Client: My target is a clostridial transcriptional regulator of the ArsR family. What does the binding site look like?

Consultant: It combines a helical face with neighbouring strands and a loop, offering hydrophobic patches among polar and basic side chains. All structures and binding effects we discuss are computed predictions, not experimental observations.

Client: I start from a 91-residue minibinder.

Target: MAKSEYTCDCTVIHQNVVDEVRDVMLTDYEYNRAAMFFKVLGEPTRFKIIWALSKREMCVCDIANLLNMTKSAVSHQLGSLRKADLVKFRRDGKTVYYSLADEHVEGMMHAGLEHVNE

Starting binder: NLEEEEVNMELVFAYMMDYLVEIEDRIGSEEKLKKILDYVDKAFKNSKTFKEMSKFIANFEKKIGLKELGKEFEEKMKEILEKVLKEEAEQ

Structure prediction before any mutation:
């Protein structure tokens, strides 16, 4: 049997630990999706929008007023958040209201804030 | 007469931004994106009907100065306007 091309130059490998962890690693697809989710949240303006929406659903005009931004700038940010599945919208007559996509978004946000305030 | 019908500008805004996000890498610069967003803000302030929006969109290439994207953007915006009006009629 041919030896693996890869060898670690460490003097000790705890192979039982490595094998145990290898058995529970995720797929590359899952790593990329999760990393993108956090990357989208990692921009301060988008974080502000998510924070506001965690309190109340809001229309673009009200978000723009709150953050002192143009409607198009807010709408563009909301589009990015929608592509990442962080927010959703619903129509009520002529008004479009945005809200968090689900409860997991709020939970992740609180976990991150809790961590940095420790 | 569809041309005189008011369009739901908030739905147009939402769908248009989905498209802008989709093509964002092709826009290539923050300055070009700001030009597009400024032009869009002006269109929404000055347009209420399908006809008014279509007229504003038809001059898009002249207003934003983007070569390859201007024509594609115009075609997509017309599709979005038609989609929104169709959805309004089905509501």
């Amino acid at each position: 049997m041919a030896k693996s091309e890869y060898t670690c130059d460490c003097t000790v490998i705890h192979q039982n630990v490595v094998d145990e962890v290898r058995d529970v690693m995720l797929t590359d697809y899952e790593y990329n999706r999760a990393a993108m989710f956090f990357k989208v949240l990692g921009e301060p303006t988008r974080f502000k929008i998510i924070w506001a929406l965690s309190k109340r659903e809001m229309c673009v005009c009200d978000i723009a007023n709150l953050l002192n931004m143009t409607k198009s700038a807010v709408s563009h940010q909301l589009g990015s958040l929608r592509k990442a599945d962080l927010v959703k919208f619903r129509r009520d007559g002529k008004t479009v209201y945005y809200s968090l996509a689900d409860e997991h978004v709020e939970g992740m946000m609180h976990a991150g804030l809790e961590h940095v305030n420790e | 007469n569809l041309e005189e019908e008011e369009v739901n500008m908030e739905l147009v805004f939402a769908y248009m931004m989905d498209y802008l996000v989709e093509i964002e890498d092709r826009i290539g610069s923050e300055e070009k994106l700001k030009k597009i967003l400024d032009y869009v803000d002006k269109a929404f302030k000055n347009s209420k009907t399908f006809k008014e929006m279509s007229k504003f969109i038809a001059n898009f290439e002249k207003k934003i100065g983007l070569k390859e994207l201007g024509k594609e953007f115009e075609e997509k915006m017309k599709e979005i306007l038609e989609k929104v009006l169709k959805e309004e009629a089905e509501q």

How do they fit together?

Consultant: The binder's first helix runs from target F89, R91 and V96 to the target helix bearing S72, H76 and R82. Its second helix also meets target S72 and H76, and its tail reaches target R91. Each variant is compared with the template, meaning the best design so far.

Client: What does E24S do in the binder's first helix?

Consultant: E24S is predicted to be strongly deleterious. E24 hydrogen-bonds to target H76, and with serine the binder has no reliable placement. Serine may be too short to reach the histidine, or the charge may matter.

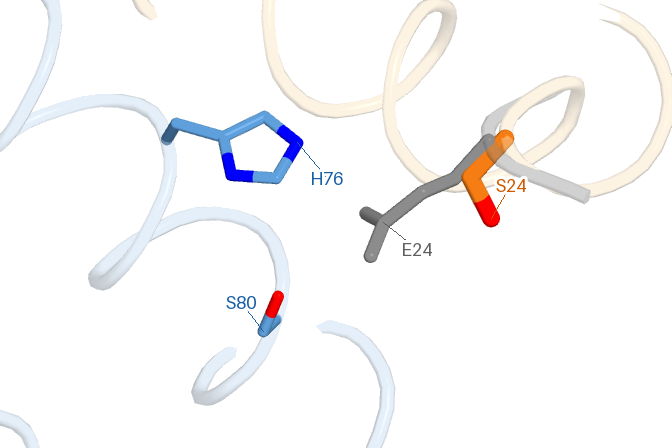
E24S beside target H76 and S80, with the old side chain gray, the new one orange and target residues blue. These views use one predicted model apiece and draw its polar contacts as dashes; a bond that most other predictions lack is treated as absent in the text.

Client: And D18H, in the same helix?

Consultant: D18H is also predicted to be strongly deleterious. D18 forms a salt bridge with target R82. Histidine lacks the negative charge for that pairing, which plausibly explains why the docking becomes uncertain.

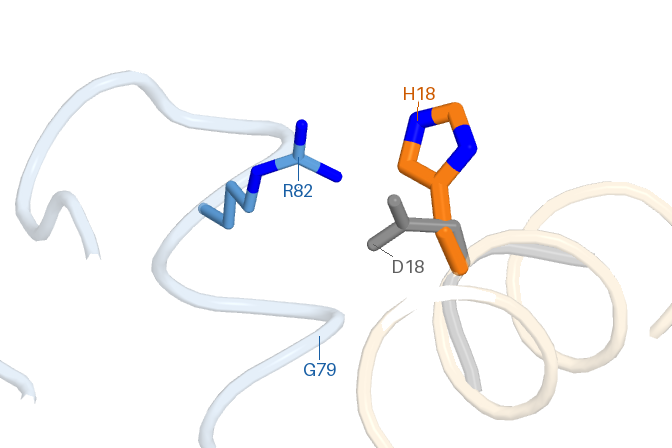
D18H with target G79 and R82.

Client: What about D41L, in the second helix?

Consultant: The prediction for D41L is strongly deleterious. D41 rests against target S72 and hydrogen-bonds to its side chain and backbone. Leucine can make neither bond, and no convincing complex emerges.

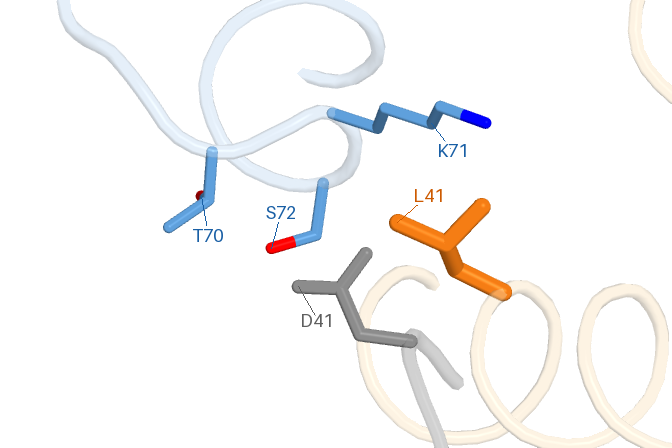
D41L near target T70, K71 and S72.

Client: How does N8D fare, in the binder's opening loop?

Consultant: N8D is predicted to be highly deleterious. N8 only grazes target R91, G93 and K94, yet aspartate leaves the binding mode unresolved. Those light contacts do not explain so large an effect.

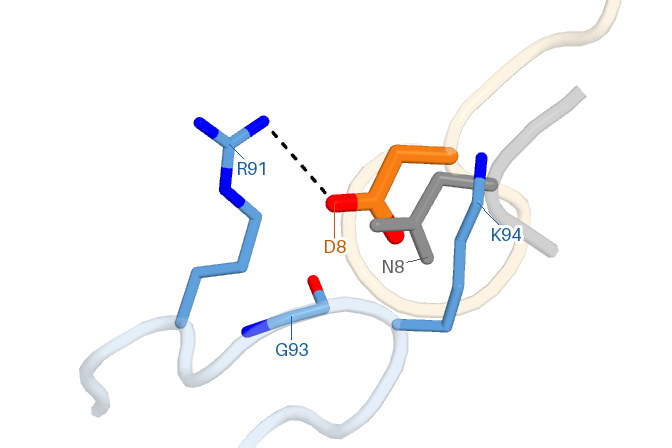
N8D with target R91, G93 and K94.

Client: What happens with L37I?

Consultant: L37I is predicted to be strongly deleterious. In the second helix, L37 lies against target S72 and H76, with a backbone hydrogen bond to that serine. Isoleucine yields no dependable arrangement, perhaps because branching nearer the backbone spoils the fit.

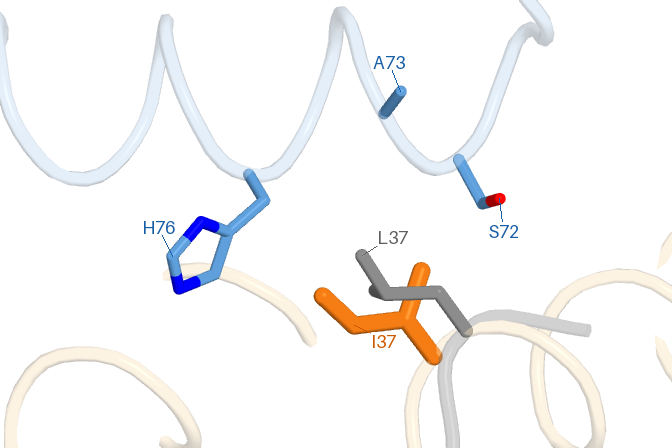
L37I beside target S72, A73 and H76.

Client: And V21T+D41S together?

Consultant: The pair is predicted to be severely deleterious. V21, in the first helix, nestles against target G79, S80 and K83, while D41 bonds to target S72. The variant makes one contact more polar and removes the other's carboxylate, so either substitution could account for its uncertain placement.

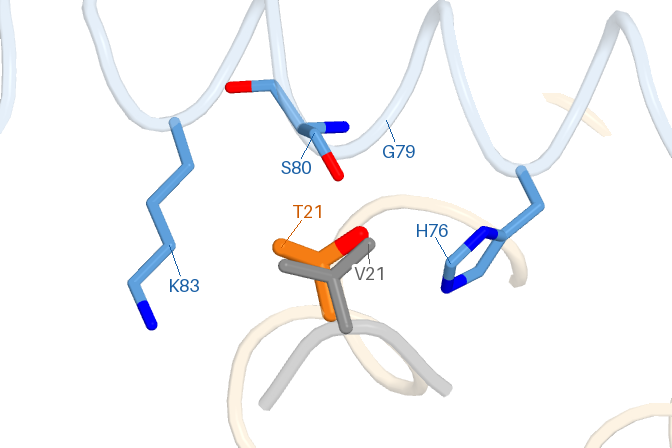
V21T among target H76, G79, S80 and K83.

Client: What does N8E do?

Consultant: N8E is predicted to be strongly deleterious. The marginal contacts of N8 again give way to an unresolved complex. Both acids fare poorly here, so being near target R91 and K94 does not ensure that a negative charge helps.

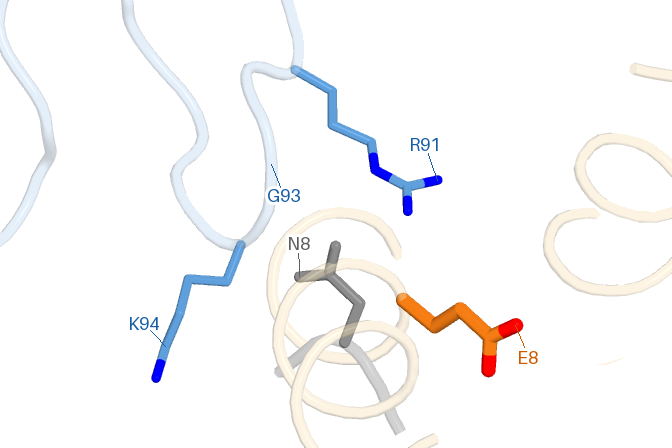
N8E near target R91, G93 and K94.

Client: How about E24D?

Consultant: E24D is predicted to be neutral. The shorter acid keeps the hydrogen bond to target H76, suggesting that the carboxylate matters more than its exact reach. Elsewhere, binder V21 gains contact with target H76 and binder D41 bonds to target T70, while binder E88 loses its salt bridge to target R91. The starting design remains the template.

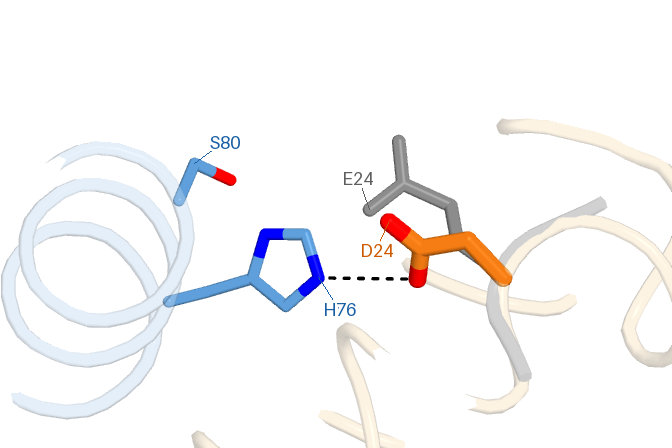
E24D with target H76 and S80.

Client: What comes of L11I+L37F?

Consultant: This variant is predicted to be highly deleterious. L11, in the first helix, sits against target F89, R91 and V96, and L37 against target S72 and H76. Both replacements are hydrophobic, yet the binder finds no clear position. Shape probably matters, though the two effects cannot be separated.

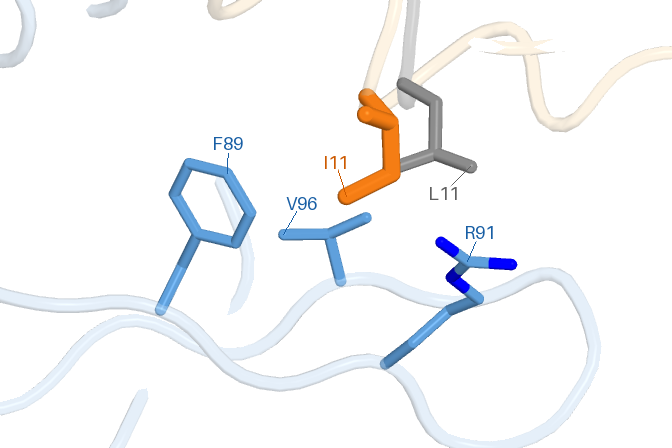
L11I beside target F89, R91 and V96.

Client: And E10D, early in the first helix?

Consultant: E10D is predicted to be beneficial, and this variant becomes the template. Like glutamate, aspartate touches target T95 and V96 and hydrogen-bonds to the latter's backbone. A shorter side chain may hold that bond with less loss of flexibility. Binder D41 also gains a bond to target T70, although that appears with neutral E24D too.

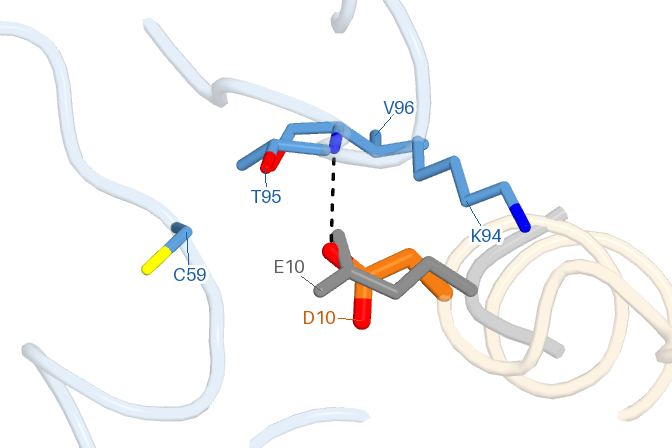
E10D with target C59, K94, T95 and V96.

Client: On that template, what does D41T do?

Consultant: D41T is predicted to be strongly deleterious. D41 now hydrogen-bonds to target T70 and S72, including the serine's backbone. With threonine the docking is unreliable, presumably because one hydroxyl cannot replace the carboxylate in this network.

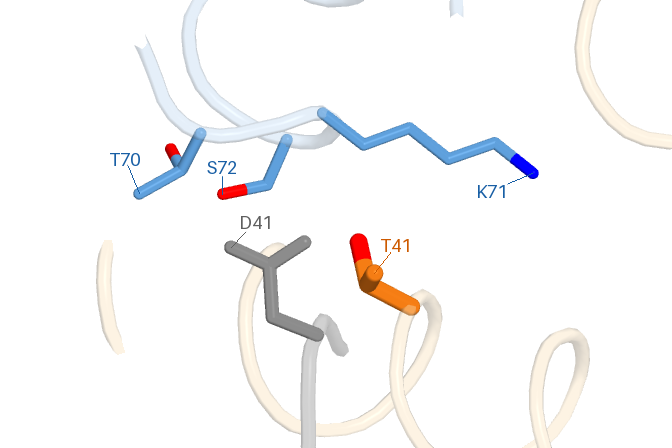
D41T near target T70, K71 and S72.

Client: And D41S alone?

Consultant: D41S is likewise predicted to be strongly deleterious. The binder still has a modelled position, but its serine only brushes target S72 and the hydrogen bonds disappear. D41S could therefore explain the earlier paired result, leaving the effect of V21T unknown.

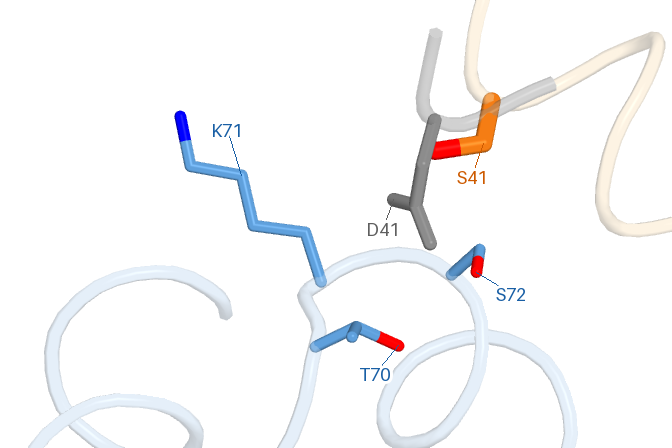
D41S beside target T70, K71 and S72.

Client: What about N8E+L37E?

Consultant: The combination is predicted to be severely deleterious. In the template, N8 touches target K94 and L37 meets target S72 and H76; with two acids, no trustworthy complex remains. N8E is already unfavorable in the starting design, so this says little about L37E itself.

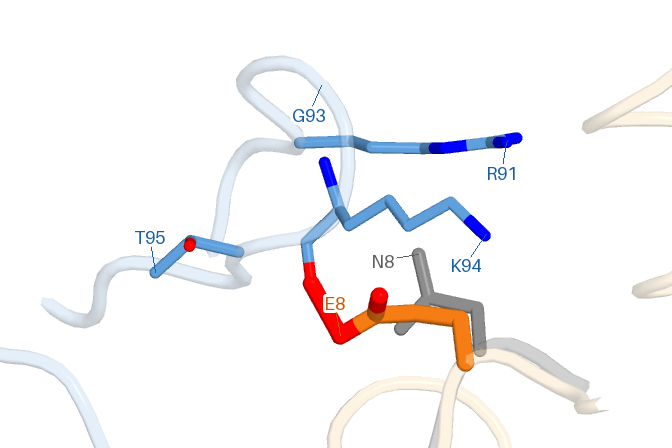
N8E with target R91, G93, K94 and T95.

Client: How does D18E+E87A compare?

Consultant: It is predicted to be strongly deleterious. E18 keeps the salt bridge to target R82 and adds packing against it. In the fourth helix, E87 scarcely reaches target R91, whereas A87 bonds to it through the binder's backbone. These contacts do not explain the decline, and neither substitution is isolated.

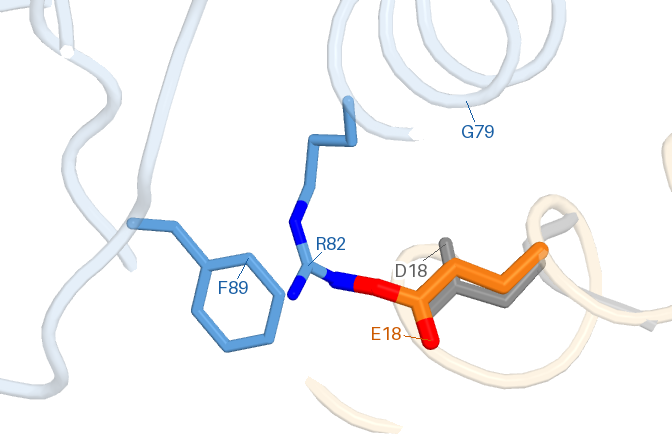
D18E near target G79, R82 and F89.

Client: What does V7I do in the opening loop?

Consultant: V7I is predicted to be beneficial and joins E10D in the template. V7 has no persistent target contact, and I7 only skims target K94. Binder E6 gains a backbone hydrogen bond to that lysine, while binder D41 loses its bonds to the side chains of target T70 and S72. The benefit may be indirect, through the positioning of the loop.

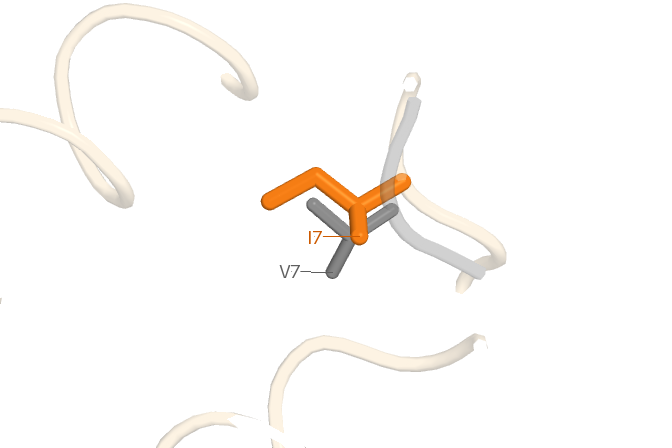
V7I, with no target residue close enough to be drawn.

Client: And M17R+E24D?

Consultant: M17R+E24D is predicted to be deleterious. M17, in the first helix, lies across target S72, S75 and H76. Arginine keeps target S75 but shifts toward target G79, F89 and Y98, hydrogen-bonding to the tyrosine and approaching the like charge of target R82. D24 still bonds to target H76, while the opening loop's bonds rearrange and binder L11 loses target F89. Since E24D is neutral on an earlier template, arginine is the likelier cause, possibly through repulsion.

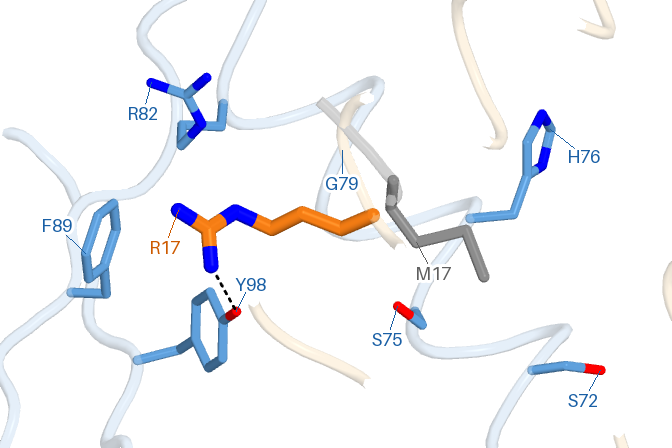
M17R among target S72, S75, H76, G79, R82, F89 and Y98.

Client: What happens with L37K?

Consultant: L37K is predicted to be highly deleterious. Leucine's packing against target S72 and H76 gives way to an undefined binding mode. Taken with L37I, this suggests a need for both leucine's nonpolar character and its shape.

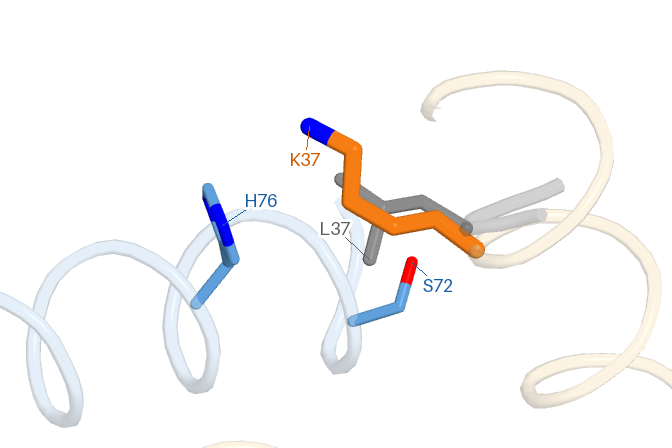
L37K beside target S72 and H76.

Client: What about N8S+V40L?

Consultant: N8S+V40L is predicted to be beneficial, and both enter the template. N8 at this stage hydrogen-bonds to the backbone of target G93; serine bonds to the backbone of target K94 instead, still resting against that residue. In the second helix, V40 has no stable target contact, while L40 lightly touches target S72.

Binder L20 and F44 gain packing on target H76 and K71 respectively, as binder F13 leaves target S75 and binder L33 leaves target H76. A small hydroxyl may suit the target's loop, and leucine may adjust the helices, but neither can be credited alone.

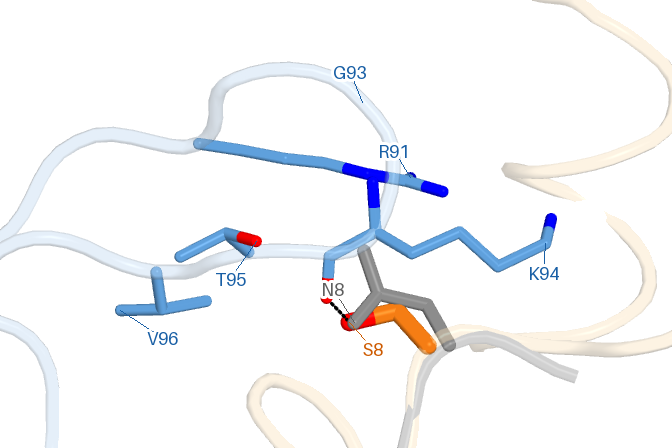
N8S with target R91, G93, K94, T95 and V96.

Client: And D10S?

Consultant: D10S is predicted to be deleterious, so the template keeps aspartate. Serine still touches target V96 but loses the bond to its backbone and the contact with target T95. Both acids make those contacts, suggesting that serine lacks the reach or the carboxylate required.

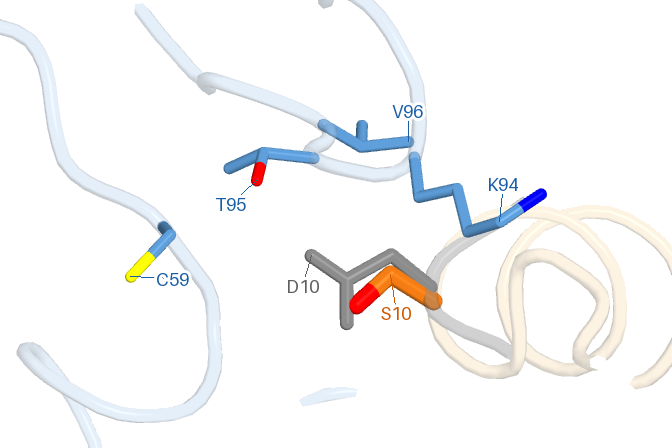
D10S near target C59, K94, T95 and V96.

Client: Which design is best overall?

Consultant: The one carrying V7I+N8S+E10D+V40L. It is predicted to be far better than the start, with a confidently modelled interface.

Final binder: NLEEEEISMDLVFAYMMDYLVEIEDRIGSEEKLKKILDYLDKAFKNSKTFKEMSKFIANFEKKIGLKELGKEFEEKMKEILEKVLKEEAEQ

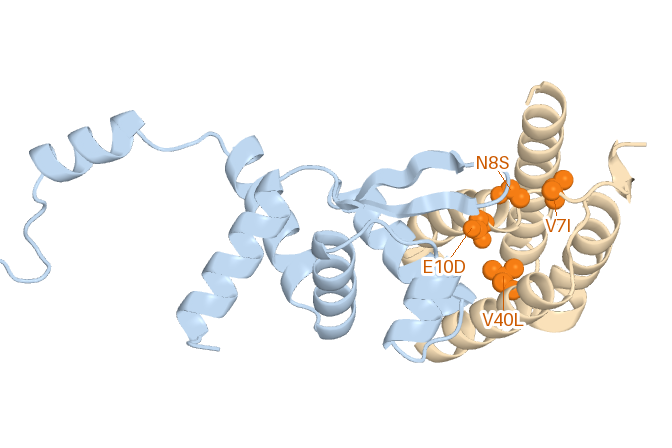
The final complex, with the target pale blue, the binder pale orange and side chains that differ from the start as orange spheres.

Client: So what does this target want from a binder?

Consultant: The predictions favor precisely placed acids on the binder: aspartate at 10 for the backbone of target V96, aspartate at 18 for target R82, either acid at 24 for target H76, and aspartate at 41 for the backbone of target K71 and S72.

Between them, the favored design has hydrophobic packing. Binder L11 and A14 cover target F89, while binder M17, L20, V21, L37 and F44 line the target helix, with leucine preferred at 37. At the edges, the predictions favor isoleucine at 7, and serine at 8 together with leucine at 40.

They argue against removing those four acids, adding an acid at 8, placing isoleucine or lysine at 37 and, less certainly, placing arginine at 17 near target R82. Even conservative substitutions can carry a large predicted cost, so each side chain should match its site in shape as well as chemistry.